Interviewer: How does a binder grip a site where exposed tyrosines and a proline lie among charged and polar side chains? That is the problem posed by mitochondrial glutaredoxin-2 from Daphnia.

The target sequence is: MGINSSSPSSEMSGAVTNAIRQRISQNTVVIYSKTYCPYCTMAKEVFDKMRQPYDLIELDQVQDSEQIQDALGKMTGTRTVPRVFVKGQCIGGGTDTQSLYKQGKLQDMLK

The starting minibinder, of 86 residues, is: SVEEIKREIRKAAREGIKEFKQAVDKLEKEGTERAKATLRTLKRYAATFAKQMKIFYGGGLSEKELKKILEIVEDFRDNAADRLAQ

In silico complex, binder last:
């Protein structure tokens, strides 16, 4: 093993970011969540009411949660959960999701 | 260490209480339907936070249990801060 010219945290950050990009591109709705977070529950309830399937990652149940939240923070401007993606685009958190739903805009985004 | 985690919990709790009180004041003054919904949800988070702090001060917790409390307390603090910044 030679001297690694990049740090392990830098390499992990790139891989984590790529995994997020792949996931949000492959799933119509993706919610990054924690099981105890009531804003996350708010977001889930919106999509449940719409009968819209979503890919769900409960960050309090994964080992690399801090790295994922850091990547989400860099990608979206906010690292807290929920981070909600629709058709590859971040729509915000739980309050943002609920607001878009009440306005009918979320339904339009999903057709 | 256990003692370091306990110190971090106490620090995050103080910060979280401060951010929460400021966010509540801001949201109450704003008074919109969105602000009211945000405030109801933030108060539910505060109840979760308070339950965790009761468990923490009850003592007898393993390192794993303390780390879980720290995560919840830090998330509460950070969520309150986000609401204040908006």
């Amino acid at each position: 093993m030679g001297i690694n010219s990049s740090s392990p945290s830098s390499e992990m950050s790139g891989a984590v970011t790529n995994a997020i990009r792949q996931r949000i591109s492959q799933n119509t709705v993706v919610i990054y969540s924690k099981t105890y977070c009531p804003y996350c529950t708010m977001a889930k309830e919106v999509f449940d009411k719409m009968r819209q399937p979503y890919d769900l990652i409960e960050l309090d149940q994964v080992q690399d949660s801090e790295q994922i939240q850091d990547a989400l923070g860099k990608m979206t401007g906010t690292r807290t959960v929920p981070r909600v993606f629709v058709k590859g685009q971040c729509i915000g958190g739980g309050t943002d999701t609920q607001s878009l739903y009440k306005q009918g805009k979320l339904q339009d985004m999903l057709k | 260490s256990v003692e370091e985690i306990k110190r971090e919990i106490r620090k995050a709790a103080r910060e979280g209480i401060k951010e929460f009180k400021q966010a509540v004041d801001k949201l109450e003054k704003e008074g919109t339907e969105r602000a009211k919904a945000t405030l109801r949800t933030l108060k539910r988070y505060a109840a979760t936070f308070a339950k965790q702090m009761k468990i923490f001060y009850g003592g007898g917790l393993s390192e794993k249990e303390l780390k879980k409390i720290l995560e919840i307390v830090e998330d509460f603090r950070d969520n309150a801060a986000d609401r204040l910044a908006q």

Designer: It has to cover the rings while giving nearby polar groups suitable partners. Every structure and binding outcome here is computed, not measured. Each step alters the running best and is compared with it.

Interviewer: Are D75Q and N79V, on binder helix 3, gain-of-affinity substitutions?

Designer: No, together they sharply reduce predicted affinity. D75 lies against target K34 and Y36, with a salt bridge to the lysine and a hydrogen bond to the tyrosine, while N79 touches target Y39. Glutamine lacks the charge and valine the amide, and either loss could matter. The variant has no reliable pose, and the start remains the running best.

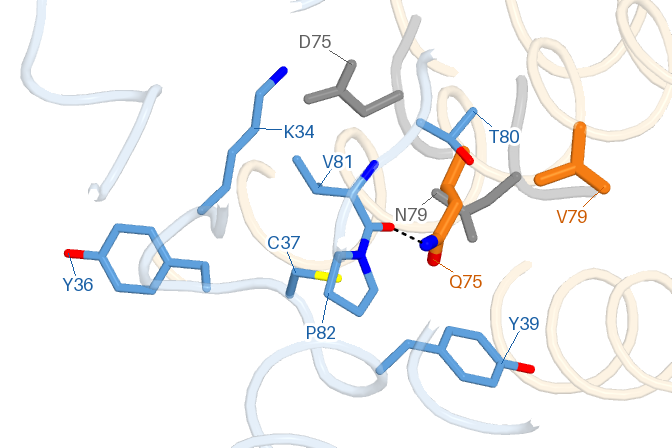
D75Q and N79V near target K34, Y36 and Y39, with old side chains gray, new ones orange and target residues blue. Throughout, dashed lines are the polar contacts of just the one model drawn; the description keeps to bonds found in a majority of the models.

Interviewer: Are T38N and Y45F, on helix 2, bad news for binding?

Designer: No, they are very good news in the prediction, and both carry forward. N38 keeps the backbone hydrogen bond to target Y39, adds another hydrogen bond to it and reaches target T95. F45 covers target Y36, C37, P38 and Y39 as the tyrosine does, so the hydroxyl seems dispensable. Binder L42, K68 and E71 also gain packing against the target tyrosines, although R83 loses its hydrogen bond to Y39. Neither substitution can take sole credit.

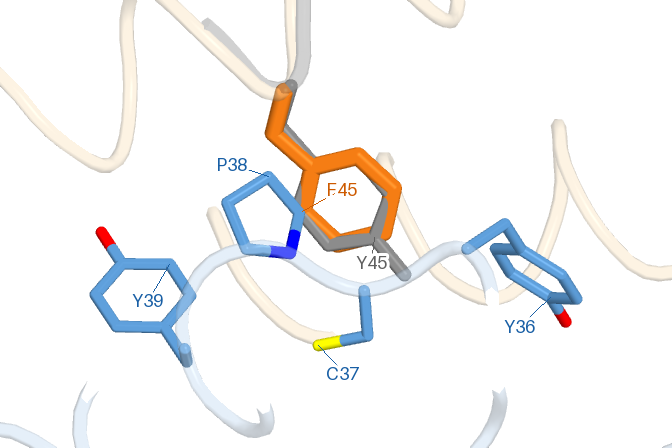
Y45F beside target Y36, C37, P38 and Y39.

Interviewer: Describe the change in predicted affinity from N79Y and D82E, on helix 3.

Designer: It falls, so neither is kept. Y79 spreads over target C37, Y39, T80 and V81 and hydrogen-bonds to the V81 backbone. E82 keeps the hydrogen bond to target T80 but not the packing. Binder L42, F45 and D75 each lose some packing, so the larger residues may unsettle their neighbours.

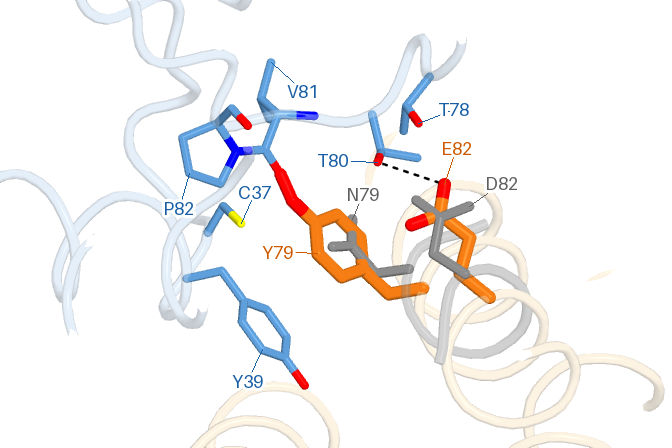
N79Y and D82E with target C37, Y39, T80 and V81.

Interviewer: Do R34N on helix 2 and E71W on helix 3 bring a gain in affinity?

Designer: No, predicted affinity drops steeply, and both are discarded. The salt bridges from binder R34 to target D96 and from binder E71 to target K34 disappear. N34 finds no steady partner, and the binder adopts a different pose, with W71 on target Y36 through Y39. The tryptophan may compete for the patch that F45 normally covers.

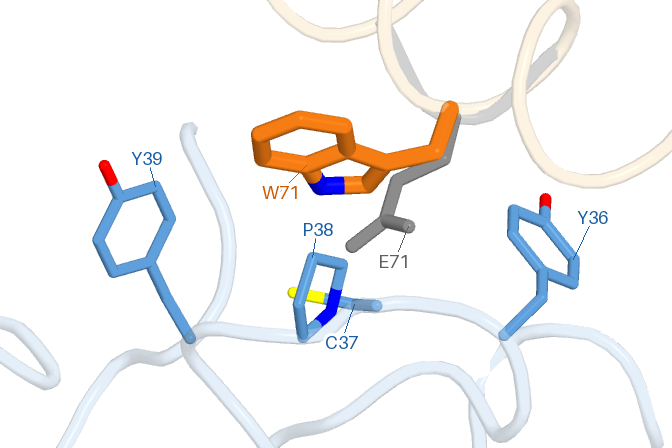
E71W with target Y36 through Y39, the old binder laid onto the new pose.

Interviewer: Is it bad news to combine T48V on helix 2 with E71M?

Designer: No, it's good news for predicted binding, and this becomes the running best. M71 gives up the salt bridge but lies against target K34, Y36 and D60, plausibly because its flexible, nonpolar chain suits the lysine's stem and the tyrosine's ring. Position 48 only grazes target Y36 before and after, though it may still contribute. The gain comes despite binder E74 now sitting near the like charge of target E66.

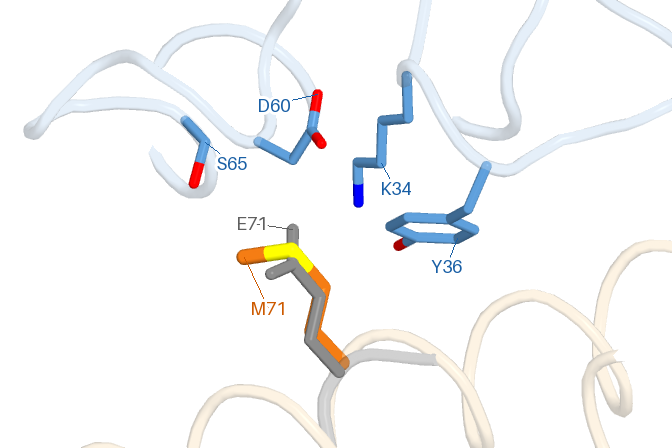
E71M among target K34, Y36, D60 and S65.

Interviewer: What happens to predicted affinity with D75Y and R83V, on helix 3?

Designer: It falls a long way, and the running best stands. Tyrosine puts a bulky neutral ring where aspartate pairs with target K34, and valine shortens the side chain that reaches target Y39. No dependable pose emerges, so any explanation rests on the old contacts.

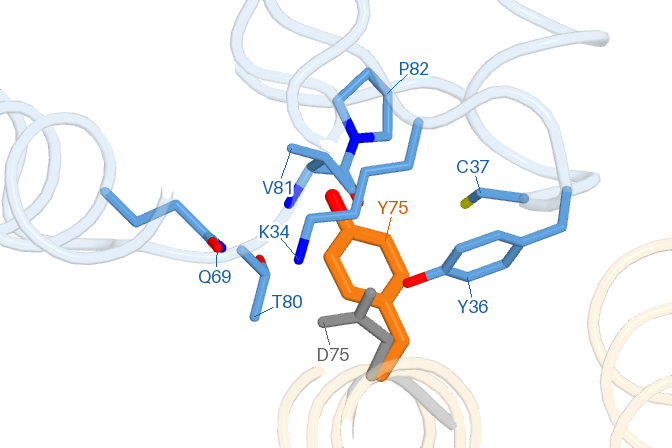
D75Y near target K34 and Y36, the variant laid onto the earlier design's pose.

Interviewer: Are I72W and D75Q, on the same helix, gain-of-affinity substitutions?

Designer: No, they greatly reduce predicted affinity and are dropped. I72 and D75 both rest on target Y36, and the variant cannot be placed with confidence. Tryptophan may crowd that ring, while glutamine again removes the charge facing target K34.

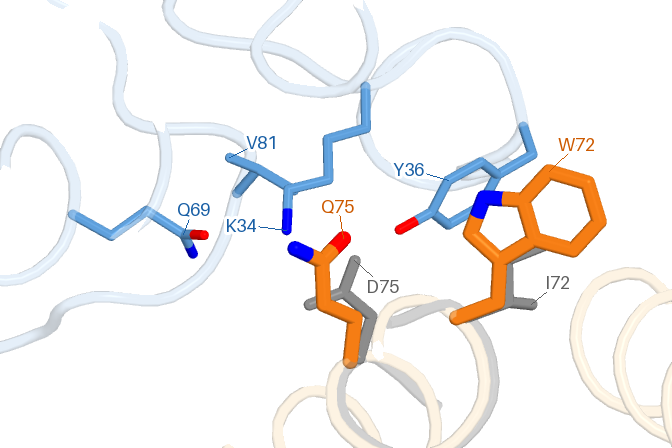
I72W and D75Q near target K34 and Y36, the variant laid onto the earlier design's pose.

Interviewer: Are R34L and I72V bad news?

Designer: Neither good nor bad, by prediction, so the running best stays. Binder position 34 trades a salt bridge to target D96 and a hydrogen bond to S99 for packing against S99 and K102. V72 still touches target Y36, though binder K68 no longer does. That salt bridge therefore looks replaceable.

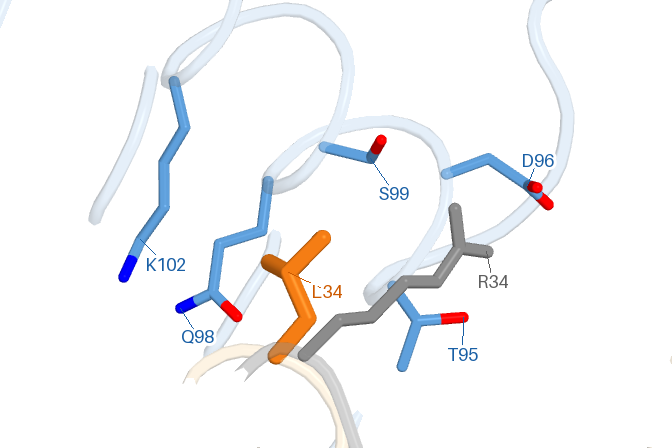
R34L with target D96, S99 and K102.

Interviewer: Describe the predicted effect of M71I and D75P.

Designer: Predicted affinity falls sharply, and neither carries forward. There is no trustworthy pose to inspect. Proline removes the carboxylate that engages target K34 and Y36 and may distort helix 3, while branched isoleucine may lack methionine's reach toward target D60.

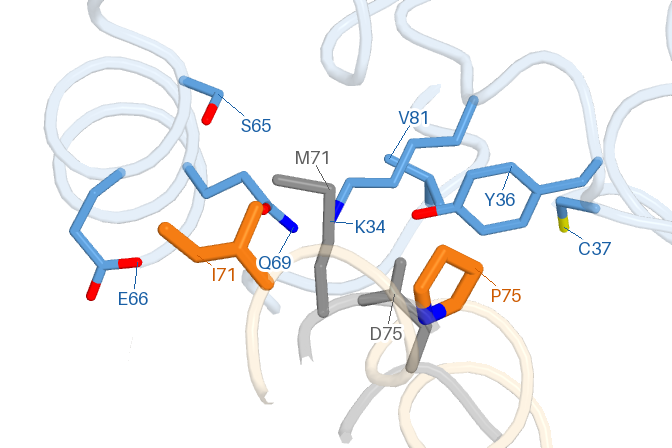
M71I and D75P near target K34, Y36 and E66.

Interviewer: Do R44L and F45V, on helix 2, improve affinity?

Designer: No, they reduce predicted affinity and are set aside. L44 touches target P38, as the arginine does. V45 keeps target P38 and Y39 but loses Y36 and C37, and binder K68 also leaves Y36. Thinner coverage could be responsible, but so could the loss of the arginine.

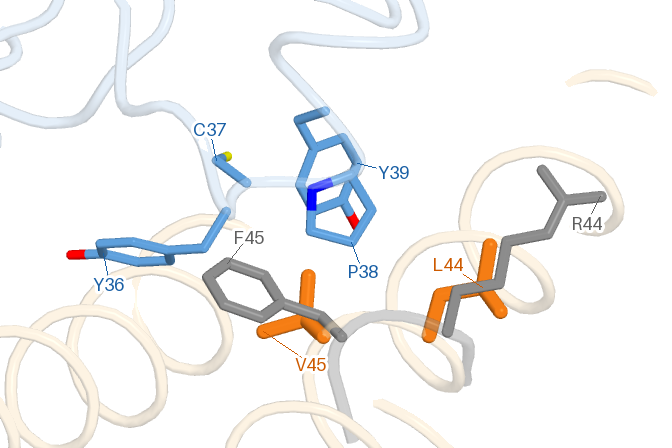
R44L and F45V beside target Y36, C37, P38 and Y39.

Interviewer: Is N38M with D75M bad news for binding?

Designer: Yes, very bad news in the prediction, so the running best is unchanged. Methionine can reproduce neither N38's side-chain hydrogen bond to target Y39 nor D75's polar links to target K34 and Y36. Both helices probably lose an anchor, though the pose is too uncertain to show new contacts.

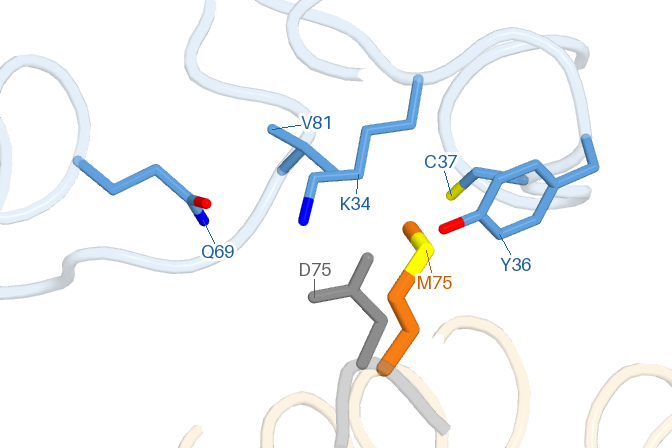
D75M near target K34, Y36 and V81.

Interviewer: How does predicted affinity respond to L42E on helix 2 and D82H on helix 3?

Designer: It falls heavily, and both are left behind. E42 hydrogen-bonds to target Y39 but loses leucine's packing there, and H82 leaves target T80 for T78. Binder N38 also loses its hydrogen bonds to Y39, and R34 its salt bridge. A charge beside the ring may disturb that network, though losing T80 could matter too.

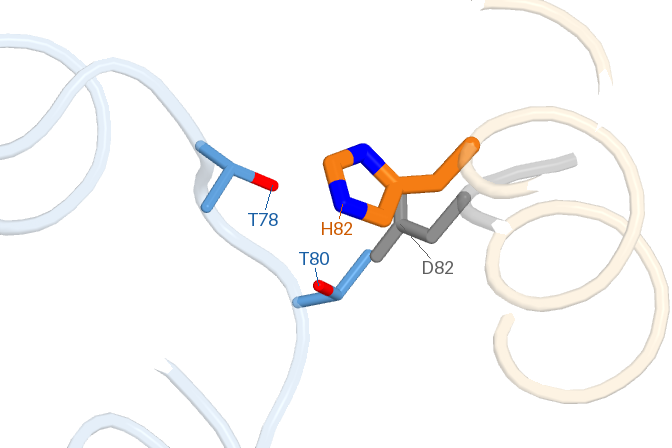
D82H with target T78 and T80.

Interviewer: Are M71R and R83K gain-of-affinity substitutions?

Designer: No, predicted affinity is about the same, and they are not adopted. R71 exchanges packing on target K34, Y36 and D60 for a salt bridge with E66, while K83 loses steady contact with target Y39. The new charge pair may offset the lost packing.

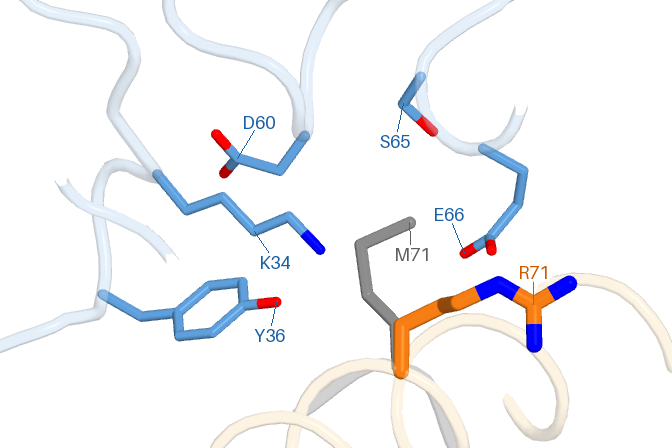
M71R among target K34, Y36, D60 and E66.

Interviewer: Is L42I, together with E74K on helix 3, bad news?

Designer: It is predicted to be neither good nor bad, and the running best holds. I42 still lies against target Y39 without the backbone hydrogen bond, and binder R83 gains a hydrogen bond to that tyrosine. K74 removes the like-charge pairing with target E66 but finds no steady partner, which suggests that the repulsion costs little.

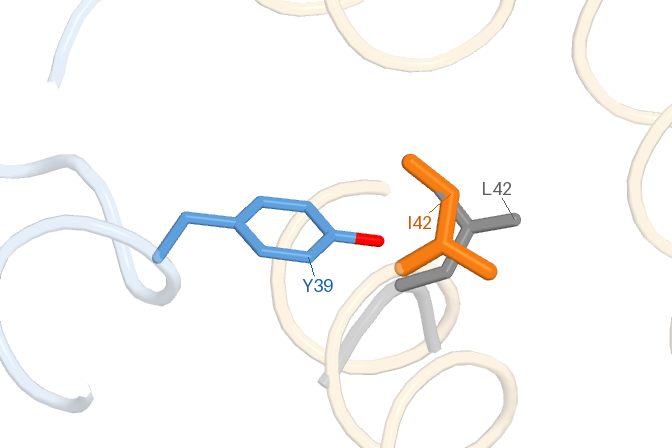
L42I beside target Y39.

Interviewer: Describe the change in predicted affinity from F45D and R83V.

Designer: It holds roughly steady, and neither is kept. D45 retains only target P38, and V83 scarcely reaches target Y39. Binder V48 picks up target P38 and R34 picks up T95, but K68 and D75 lose packing on target Y36. The contacts don't explain this tolerance, which cautions against blaming F45V alone in the earlier step.

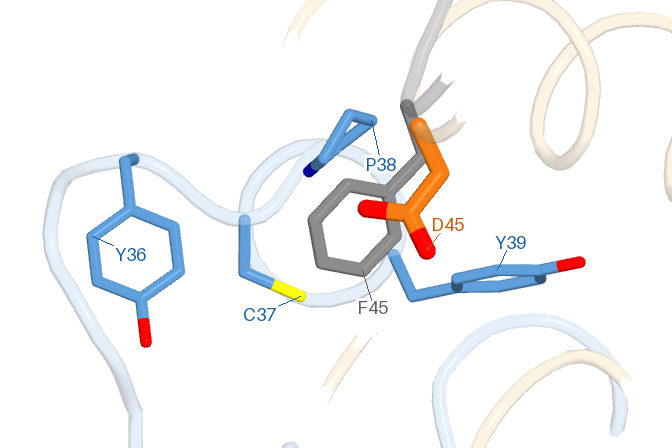
F45D with target Y36, C37, P38 and Y39.

Interviewer: Do T41V and L42I, on helix 2, raise affinity?

Designer: No, predicted affinity is essentially unchanged, as is the running best. V41 resembles threonine in shape and touches the same target residues, P38, Y39 and M42, so the hydroxyl appears unnecessary. I42 again keeps its packing on target Y39 while losing the backbone hydrogen bond.

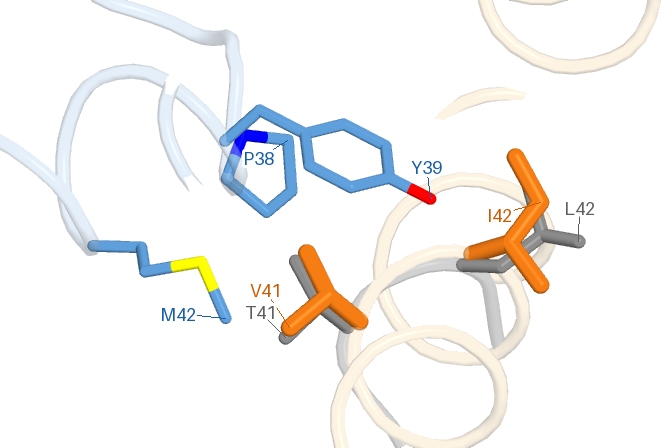
T41V and L42I beside target P38, Y39 and M42.

Interviewer: Which design ranks best overall?

Designer: The one carrying T38N, Y45F, T48V and E71M. It is predicted to bind far better than the start, with a confidently modelled interface.

Its sequence is: SVEEIKREIRKAAREGIKEFKQAVDKLEKEGTERAKANLRTLKRFAAVFAKQMKIFYGGGLSEKELKKILMIVEDFRDNAADRLAQ

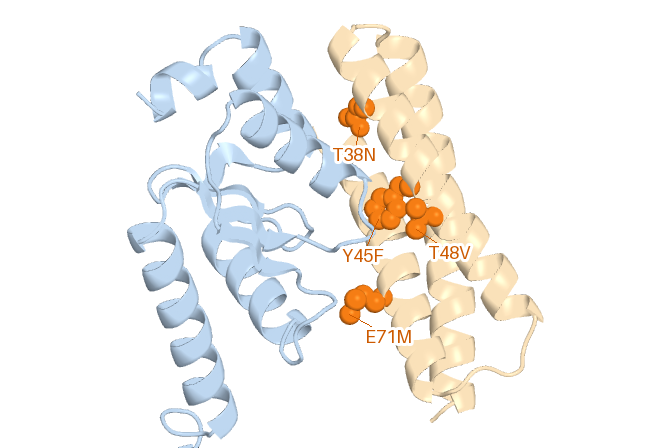
The whole final complex, with the target pale blue, the binder pale orange and the side chains changed by T38N, Y45F, T48V and E71M as orange spheres.

Interviewer: What does this target want from a binder?

Designer: The predictions favor surrounding target Y36 and Y39 with nonpolar packing and well-placed polar groups. On helix 3, that means aspartate at 75, facing target K34 and Y36. Every variant replacing it fares far worse, although each carries a second substitution. Methionine suits position 71, with arginine a plausible alternative, and isoleucine or valine suits 72. Short polar residues at 79 and 82 meet target V81 and T80.

On helix 2, the predictions favor asparagine at 38 to hydrogen-bond with target Y39, a small branched residue at 41, and leucine or isoleucine at 42. Phenylalanine at 45 covers target Y36 through Y39, though its ring is not clearly required, and binder positions 34, 74 and 83 tolerate some change. Judging from paired substitutions, the things to avoid are losing D75, putting a negative charge at 42, enlarging D82, and placing large aromatic rings at 71, 72 or 79.